Mutating a minibinder against actin-related protein 2/3 complex subunit 3

The target was actin-related protein 2/3 complex subunit 3 from Sordariomycetes.

Target sequence: MPAYNSIFNADPNEPRLIGNFPLLPLRTKTRGPAYTLPFPNPPLPAHESPDAESESYDILDEVLALFRANTFFRNFELQGYADRLLVYGIWFVSDCLTKIKPTADVRTATKDVMNLALDLQFAIPGDPGWPLNQMYEPPRDRQDAEQLKQYMSQVRQELATRLLARVYADQDDKPSKWWLSFNKRKFMGKSL

Starting binder sequence: ESLAEQLKELLSMFKEAKKDLKESGNNSPQVKRLIKDLRLIYRLFLENYGDDPEVREMKDEFFQ

Co-folded model of the target and the binder:
Amino acid sequence: MPAYNSIFNADPNEPRLIGNFPLLPLRTKTRGPAYTLPFPNPPLPAHESPDAESESYDILDEVLALFRANTFFRNFELQGYADRLLVYGIWFVSDCLTKIKPTADVRTATKDVMNLALDLQFAIPGDPGWPLNQMYEPPRDRQDAEQLKQYMSQVRQELATRLLARVYADQDDKPSKWWLSFNKRKFMGKSL
Amino acid sequence: ESLAEQLKELLSMFKEAKKDLKESGNNSPQVKRLIKDLRLIYRLFLENYGDDPEVREMKDEFFQ
Repeated sequence: MPAYNSIFNADPNEPRLIGNFPLLPLRTKTRGPAYTLPFPNPPLPAHESPDAESESYDILDEVLALFRANTFFRNFELQGYADRLLVYGIWFVSDCLTKIKPTADVRTATKDVMNLALDLQFAIPGDPGWPLNQMYEPPRDRQDAEQLKQYMSQVRQELATRLLARVYADQDDKPSKWWLSFNKRKFMGKSL
Repeated sequence: ESLAEQLKELLSMFKEAKKDLKESGNNSPQVKRLIKDLRLIYRLFLENYGDDPEVREMKDEFFQ
């Protein structure tokens, strides 16, 4: 059964690709190679996303919006270039959730999740530790690999920050069970 | 794993989420979002398996 594919697959302005990984624009203050989207005006609460039609809506908003639906069905068929970032983002959100103990307050969870997100030792396509399937192509050279690493670091940091805001939106002394219950589901034939 | 088991799991989550929202006095934005996400999942069942009577019979559960 197919899950939801990215609305960004239909974007008439194809992004820069490194290998086949799309460097889609991001709403972020984290420095890096991503084209930076405007922040909503007026500002939204940290746990909210703009509407999908907003110029401020990015692929990371989509990752978080589709996380439950796409992990519920466990199978995913790529339909376009943006899906590679969507799939990576869903995988990373699940990895972040594994770092959140059920008894952790927001301070403890932030430390543990941000340690993961800020760690630059993560794998990119072509690395021996790459966690996803062979549908990702490696960067062509070292310069592209460094650029992709910087972009993926922006993605990881932003997803971690946005996820934490959602997990602790209703209370700061324990995480939402409605996020943690999805961290053990399989996705694309792998345990998350 | 089966379609029936997946639908039963989804409905169980939906009923628990609605109970949690009522217990919060309708004051949980994250549980409201969850309910929307669970309805989104059910729409995938309708779109892909809408000919199955088991899928169709649950419509009132998600949209009542």

All structures and binding outcomes here were computed, not measured.

The E16L/Q30L mutant, modelled with the target, was seemingly a weaker binder than the starting design, which remained the incumbent. In the binder's first helix, Glu16 had formed a salt bridge with target Lys177 and rested against Trp178. Leu16 lost the bridge and only grazed that ring, and binder Met13 lost contact with the ring. In the second helix, Leu30 gave up target Arg166 but gained Ser176 and a backbone hydrogen bond to Asp170. The missing charge pair was a plausible cost, though neither mutation was tested alone.

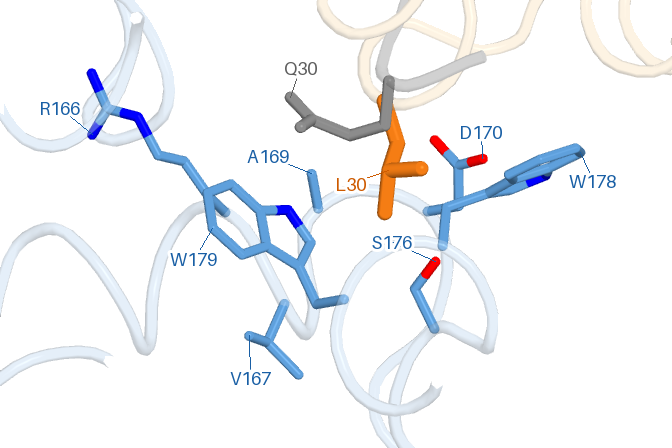
Q30L, with the old side chain in gray, the new one in orange, and target residues including Arg166, Ala169, Asp170 and Ser176 in blue. These views use one predicted model apiece and draw its polar contacts as dashes; only those that persist from model to model count as bonds in the text.

Predicted affinity after L10R/L40F was greatly reduced. Binder Leu10 had lain against target Phe72, while Leu40 met target Tyr4 through packing and a backbone hydrogen bond. The mutant could not be placed reliably on the target. A charge beside Phe72 or extra bulk beside Tyr4 might have been responsible.

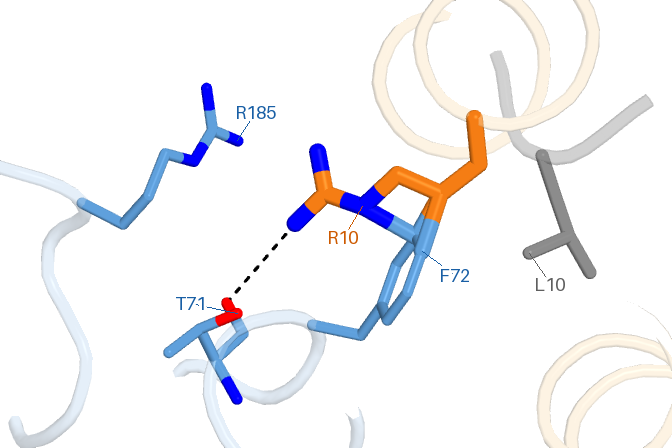
L10R beside target Thr71, Phe72 and Arg185.

The L40A/N48F mutant showed much poorer predicted binding. Ala40 kept no consistent hold on the target, and Phe48, late in the second helix, touched target Met1 but no longer Pro2. Packing also disappeared between binder Met13, Gln30 and Asp37 and target Trp178, Arg166 and Arg68, respectively, suggesting that a disturbance near the target's N-terminus had loosened distant parts of the interface.

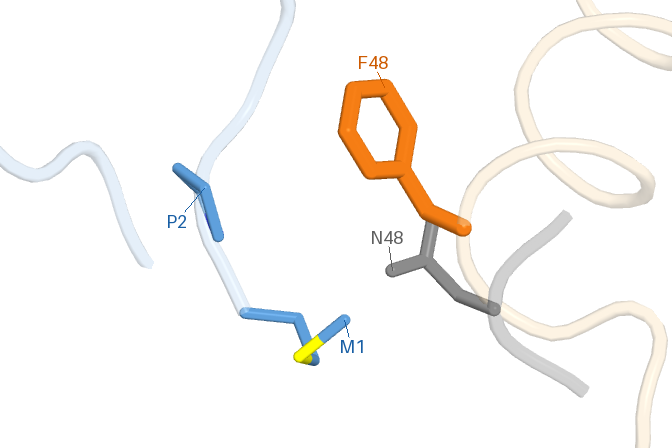
N48F beside target Met1 and Pro2.

In silico, M13Q/D37E sharply lowered the expected affinity. Binder Met13 had nestled among target Phe72, Trp178 and Phe182, and binder Asp37 had made a salt bridge with target Arg68. No dependable complex emerged. Glutamine probably suited the aromatic cluster poorly, while glutamate, although it kept the charge, may have carried it too far from the helix.

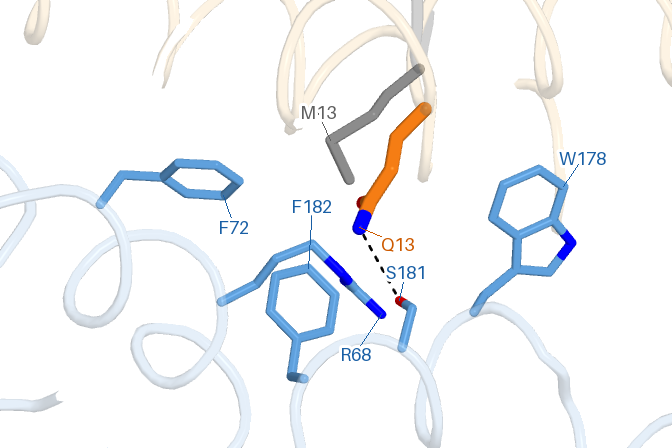
M13Q among target Arg68, Phe72, Trp178 and Phe182.

Introducing D37W alone greatly lowered predicted affinity and left the binder's position uncertain. Tryptophan replaced the small acid that paired with target Arg68 with a large neutral ring. Lost charge, crowding or both could have explained the sensitivity of this site in the middle of the second helix.

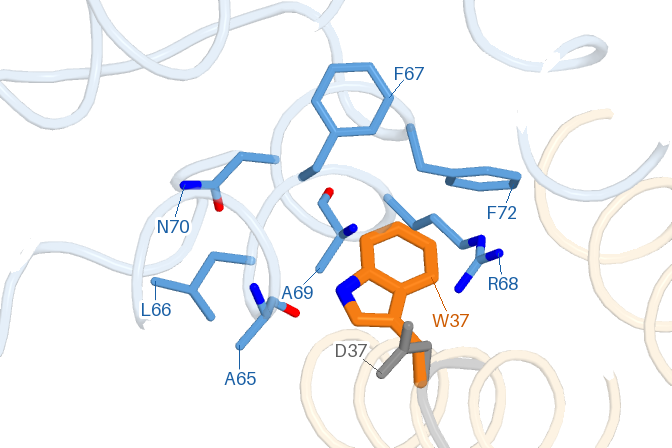
D37W, laid onto the earlier design's pose, near target Ala65, Arg68, Ala69 and Phe72.

L10V/D37S made a far worse binder by prediction, with no trustworthy arrangement of the two chains. Valine shortened the side chain that had reached target Phe72, and serine could not form a salt bridge with target Arg68. Both replacements were small, so missing interactions seemed a likelier cause than crowding.

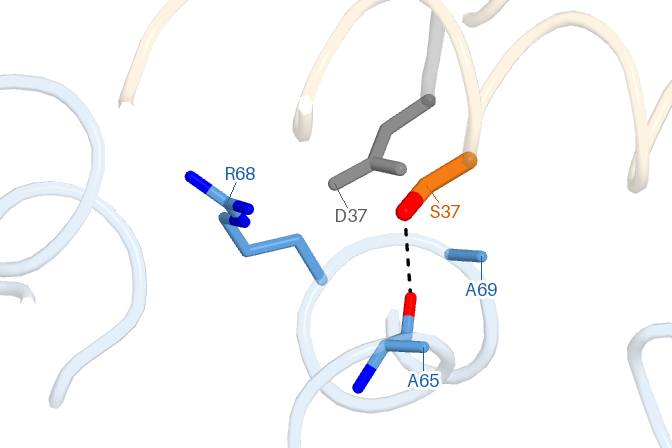
D37S beside target Ala65, Arg68 and Ala69.

Modelled in the complex, the E16G/A17P mutant appeared a much weaker binder. Gly16 lost the salt bridge to target Lys177 and most of the contact with Trp178. Pro17 still lay against that tryptophan, but binder Met13 no longer did. Glycine is flexible and proline lacks the amide hydrogen used in helical bonding, so the pair may also have unsettled the first helix.

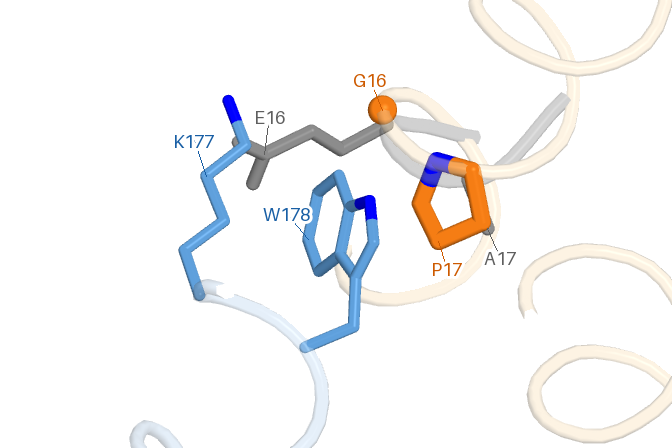
E16G/A17P beside target Lys177 and Trp178.

Computed affinity after Q30S was improved. Near the start of the second helix, Gln30 had leaned on target Arg166, Ala169 and Asp170, whereas Ser30 made a backbone hydrogen bond to Asp170. Leu30 had made such a bond in a losing mutant, so the bond was no guarantee of improvement; a small polar side chain perhaps fitted this target loop more easily. The Q30S mutant became the incumbent, on which subsequent mutations were made.

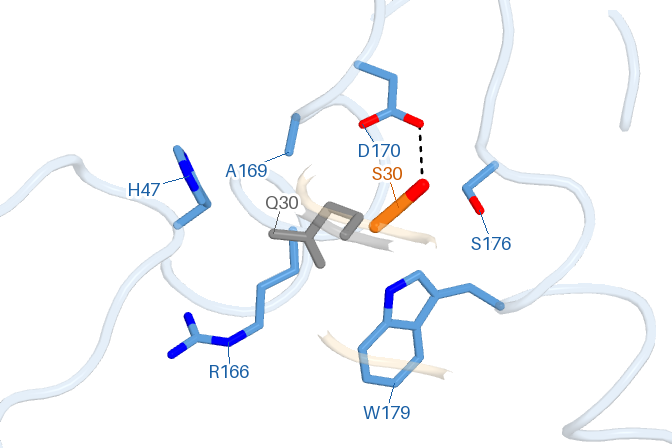
Q30S near target Arg166, Ala169, Asp170 and Ser176.

The A17W/L40Y mutant showed far poorer computed binding. In the incumbent, Ala17 just brushed target Trp178, and Leu40 held target Tyr4. Large aromatic rings may have overfilled either site, but without a credible model of the complex the cause stayed open.

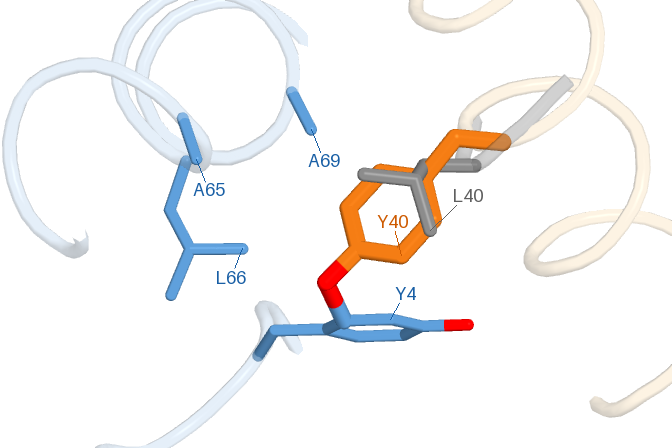
L40Y near target Tyr4, Ala65, Leu66 and Ala69.

In silico, P29A lowered the expected affinity. Pro29, at the head of the binder's second helix, had rested on target His47. Alanine kept that contact and added a backbone hydrogen bond to target Asp170, so the contacts did not explain the decline. Proline often suits the first turn of a helix, and its rigidity may have helped here.

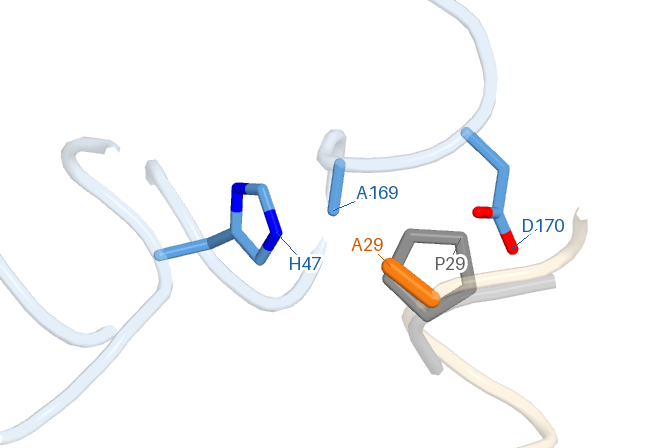
P29A beside target His47, Ala169 and Asp170.

Introducing E1Q left predicted affinity about the same. The binder's first residue only skimmed target Arg185, whether as an acid or an amide, so its charge apparently mattered little. The mutation was not kept.

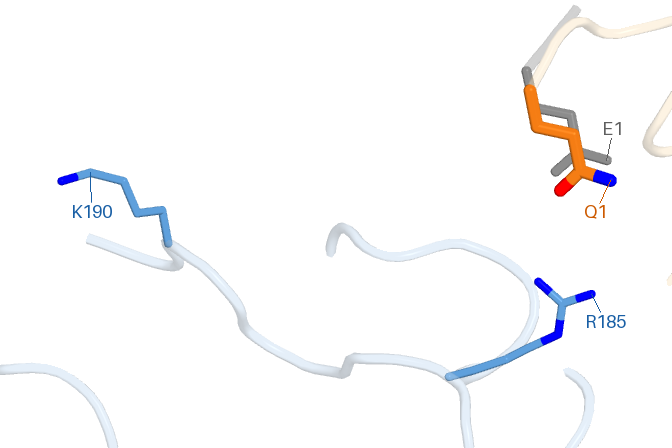
E1Q near target Arg185 and Lys190.

F45T gave a worse predicted binder. Phe45, in the second helix, had packed against target Phe72 and Phe73. Threonine instead formed a hydrogen bond with target Tyr4, while binder Ile41 lost Phe72 and binder Leu44 lost Phe73. The new polar bond seemingly could not repay the loss of hydrophobic packing across this aromatic patch.

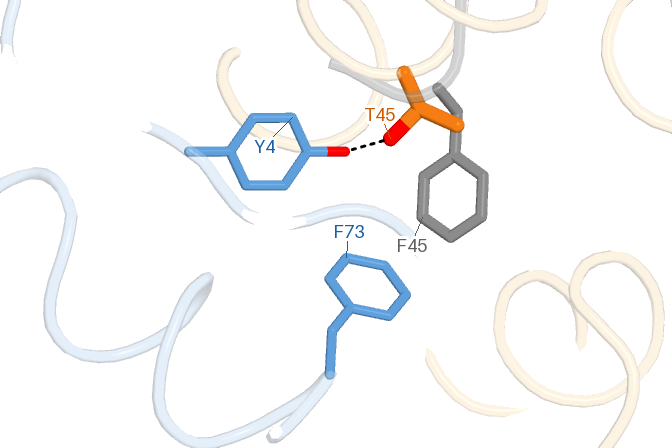
F45T, with the old binder laid onto the new pose, beside target Tyr4 and Phe73.

The L34A/L44F mutant, modelled with the target, seemed no different as a binder and was not carried forward. Shrinking binder Leu34 removed its contact with target Arg68 but preserved that with Trp178, against which binder Ala17 now also settled. Phe44 retained the leucine's contacts with target Ala3, Tyr4 and Phe73 and reached Met1 and Pro2 as well. A loss and a gain may have cancelled, or both mutations may have been nearly neutral.

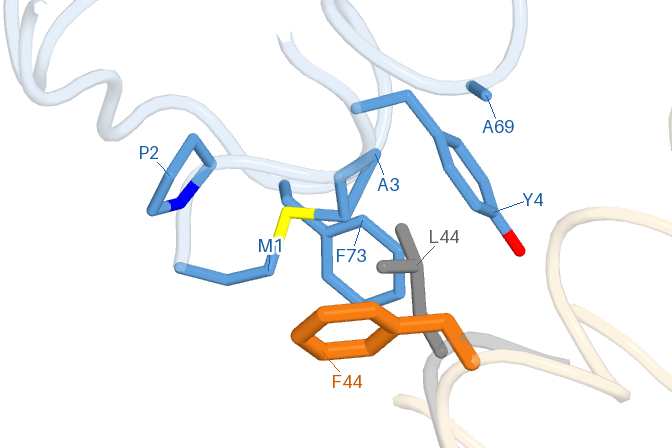
L44F among target Met1, Pro2, Ala3, Tyr4 and Phe73.

Predicted affinity after D37Q fell steeply, and no reliable binding mode was found. Glutamine is polar and much smaller than tryptophan, yet it too lacks the charge to pair with target Arg68. Together, the single mutants pointed to the importance of the Asp37 salt bridge. Glutamate's earlier failure hinted that length also mattered, although M13Q had clouded that comparison.

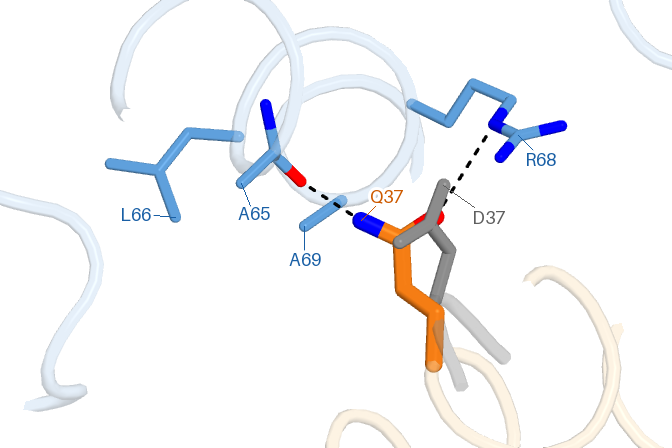
D37Q beside target Ala65, Leu66, Arg68 and Ala69.

The E9K/L44A mutant showed poorer modelled binding. In the first helix, Glu9 had formed a salt bridge with target Arg185; Lys9 reached target Phe72 but put a positive charge near that arginine. Ala44 lost target Ala3, kept Tyr4 and Phe73, and gained a backbone hydrogen bond to Tyr4, while binder Ile41 parted from target Arg68. Repulsion and thinner packing were both reasonable explanations.

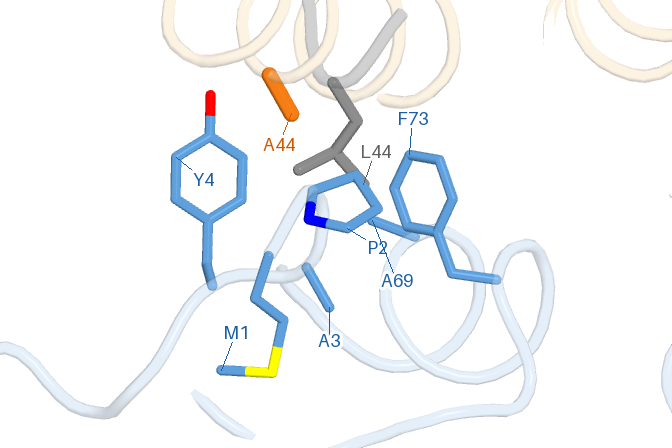
L44A among target Pro2, Ala3, Tyr4, Ala69 and Phe73.

In silico, L10P/L34D drastically lowered the expected affinity, and the binder found no well-defined seat. Binder Leu10 had covered target Phe72, and Leu34 had lain against target Arg68 and Trp178. Proline may have distorted the first helix, while aspartate, despite the nearby arginine, offered a charge where the tryptophan had met a nonpolar surface.

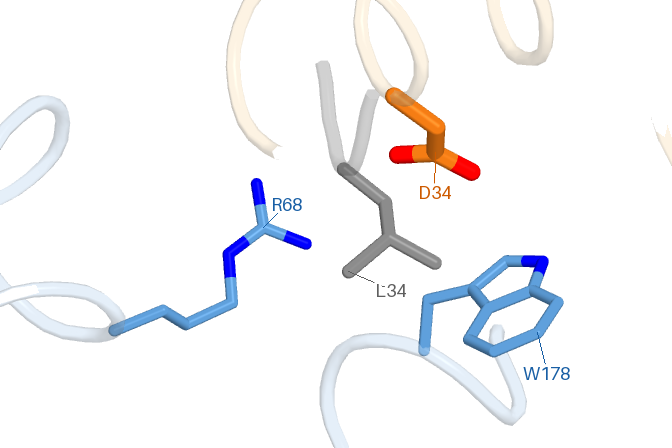
L34D beside target Arg68 and Trp178.

Introducing L34Y/R43Q raised predicted affinity, and this mutant became the incumbent. Tyr34 kept the leucine's partners, target Arg68 and Trp178, and Gln43, like the arginine before it, scarcely reached target Tyr4. The contacts changed elsewhere: binder Ala17, Asp20 and Val31 closed against Trp178, while Asp20 gave up its salt bridge with target Lys177. Fuller enclosure of the tryptophan plausibly outweighed that loss, but neither mutation could be credited separately.

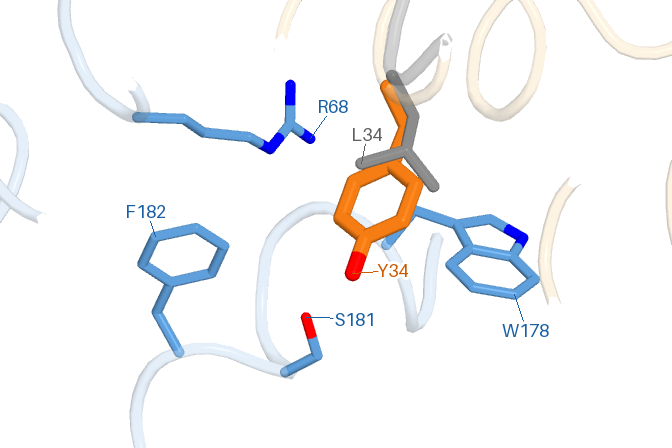
L34Y among target Arg68, Trp178, Ser181 and Phe182.

The best design overall carried Q30S/L34Y/R43Q. Its interface was modelled with confidence, and it was predicted to bind far better than the starting design.

Final binder sequence: ESLAEQLKELLSMFKEAKKDLKESGNNSPSVKRYIKDLRLIYQLFLENYGDDPEVREMKDEFFQ

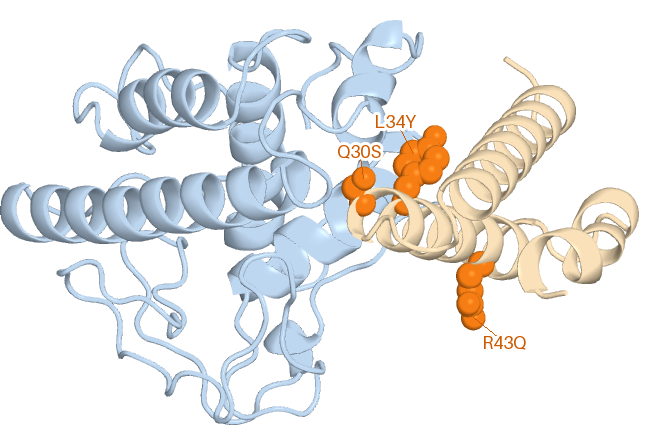
The whole final complex, with the target in pale blue, the binder in pale orange and the Q30S/L34Y/R43Q side chains as orange spheres.

Taken together, the predictions favored a binder that covered the target's aromatic residues and paired with its nearby positive charges. The clearest requirement was aspartate at binder position 37, facing target Arg68. Binder Glu9 and Glu16 supplied acids for target Arg185 and Lys177, although their value was probed only in double mutants. Hydrophobic side chains at binder positions 10, 41, 44 and 45 covered target Phe72 and Phe73, with phenylalanine preferred to threonine at 45, while binder Leu40 held target Tyr4 and binder Met13 met target Phe182. Around target Trp178, the favored design combined the binder's aromatic Tyr34 with the small Ala17. At the target's Asp170 loop, the preference was for a rigid Pro29 and a small, polar Ser30, which in the final model hydrogen-bonded to both Asp170 and Ser176.

The predictions argued against replacing binder Asp37 or trading aromatic packing for a polar contact. Less certainly, since these mutations came in pairs, they disfavored charged or polar replacements for Leu10 and Met13, an acid at position 34, resizing Leu40, a positive charge beside target Arg185, and glycine or proline within the binder's first helix.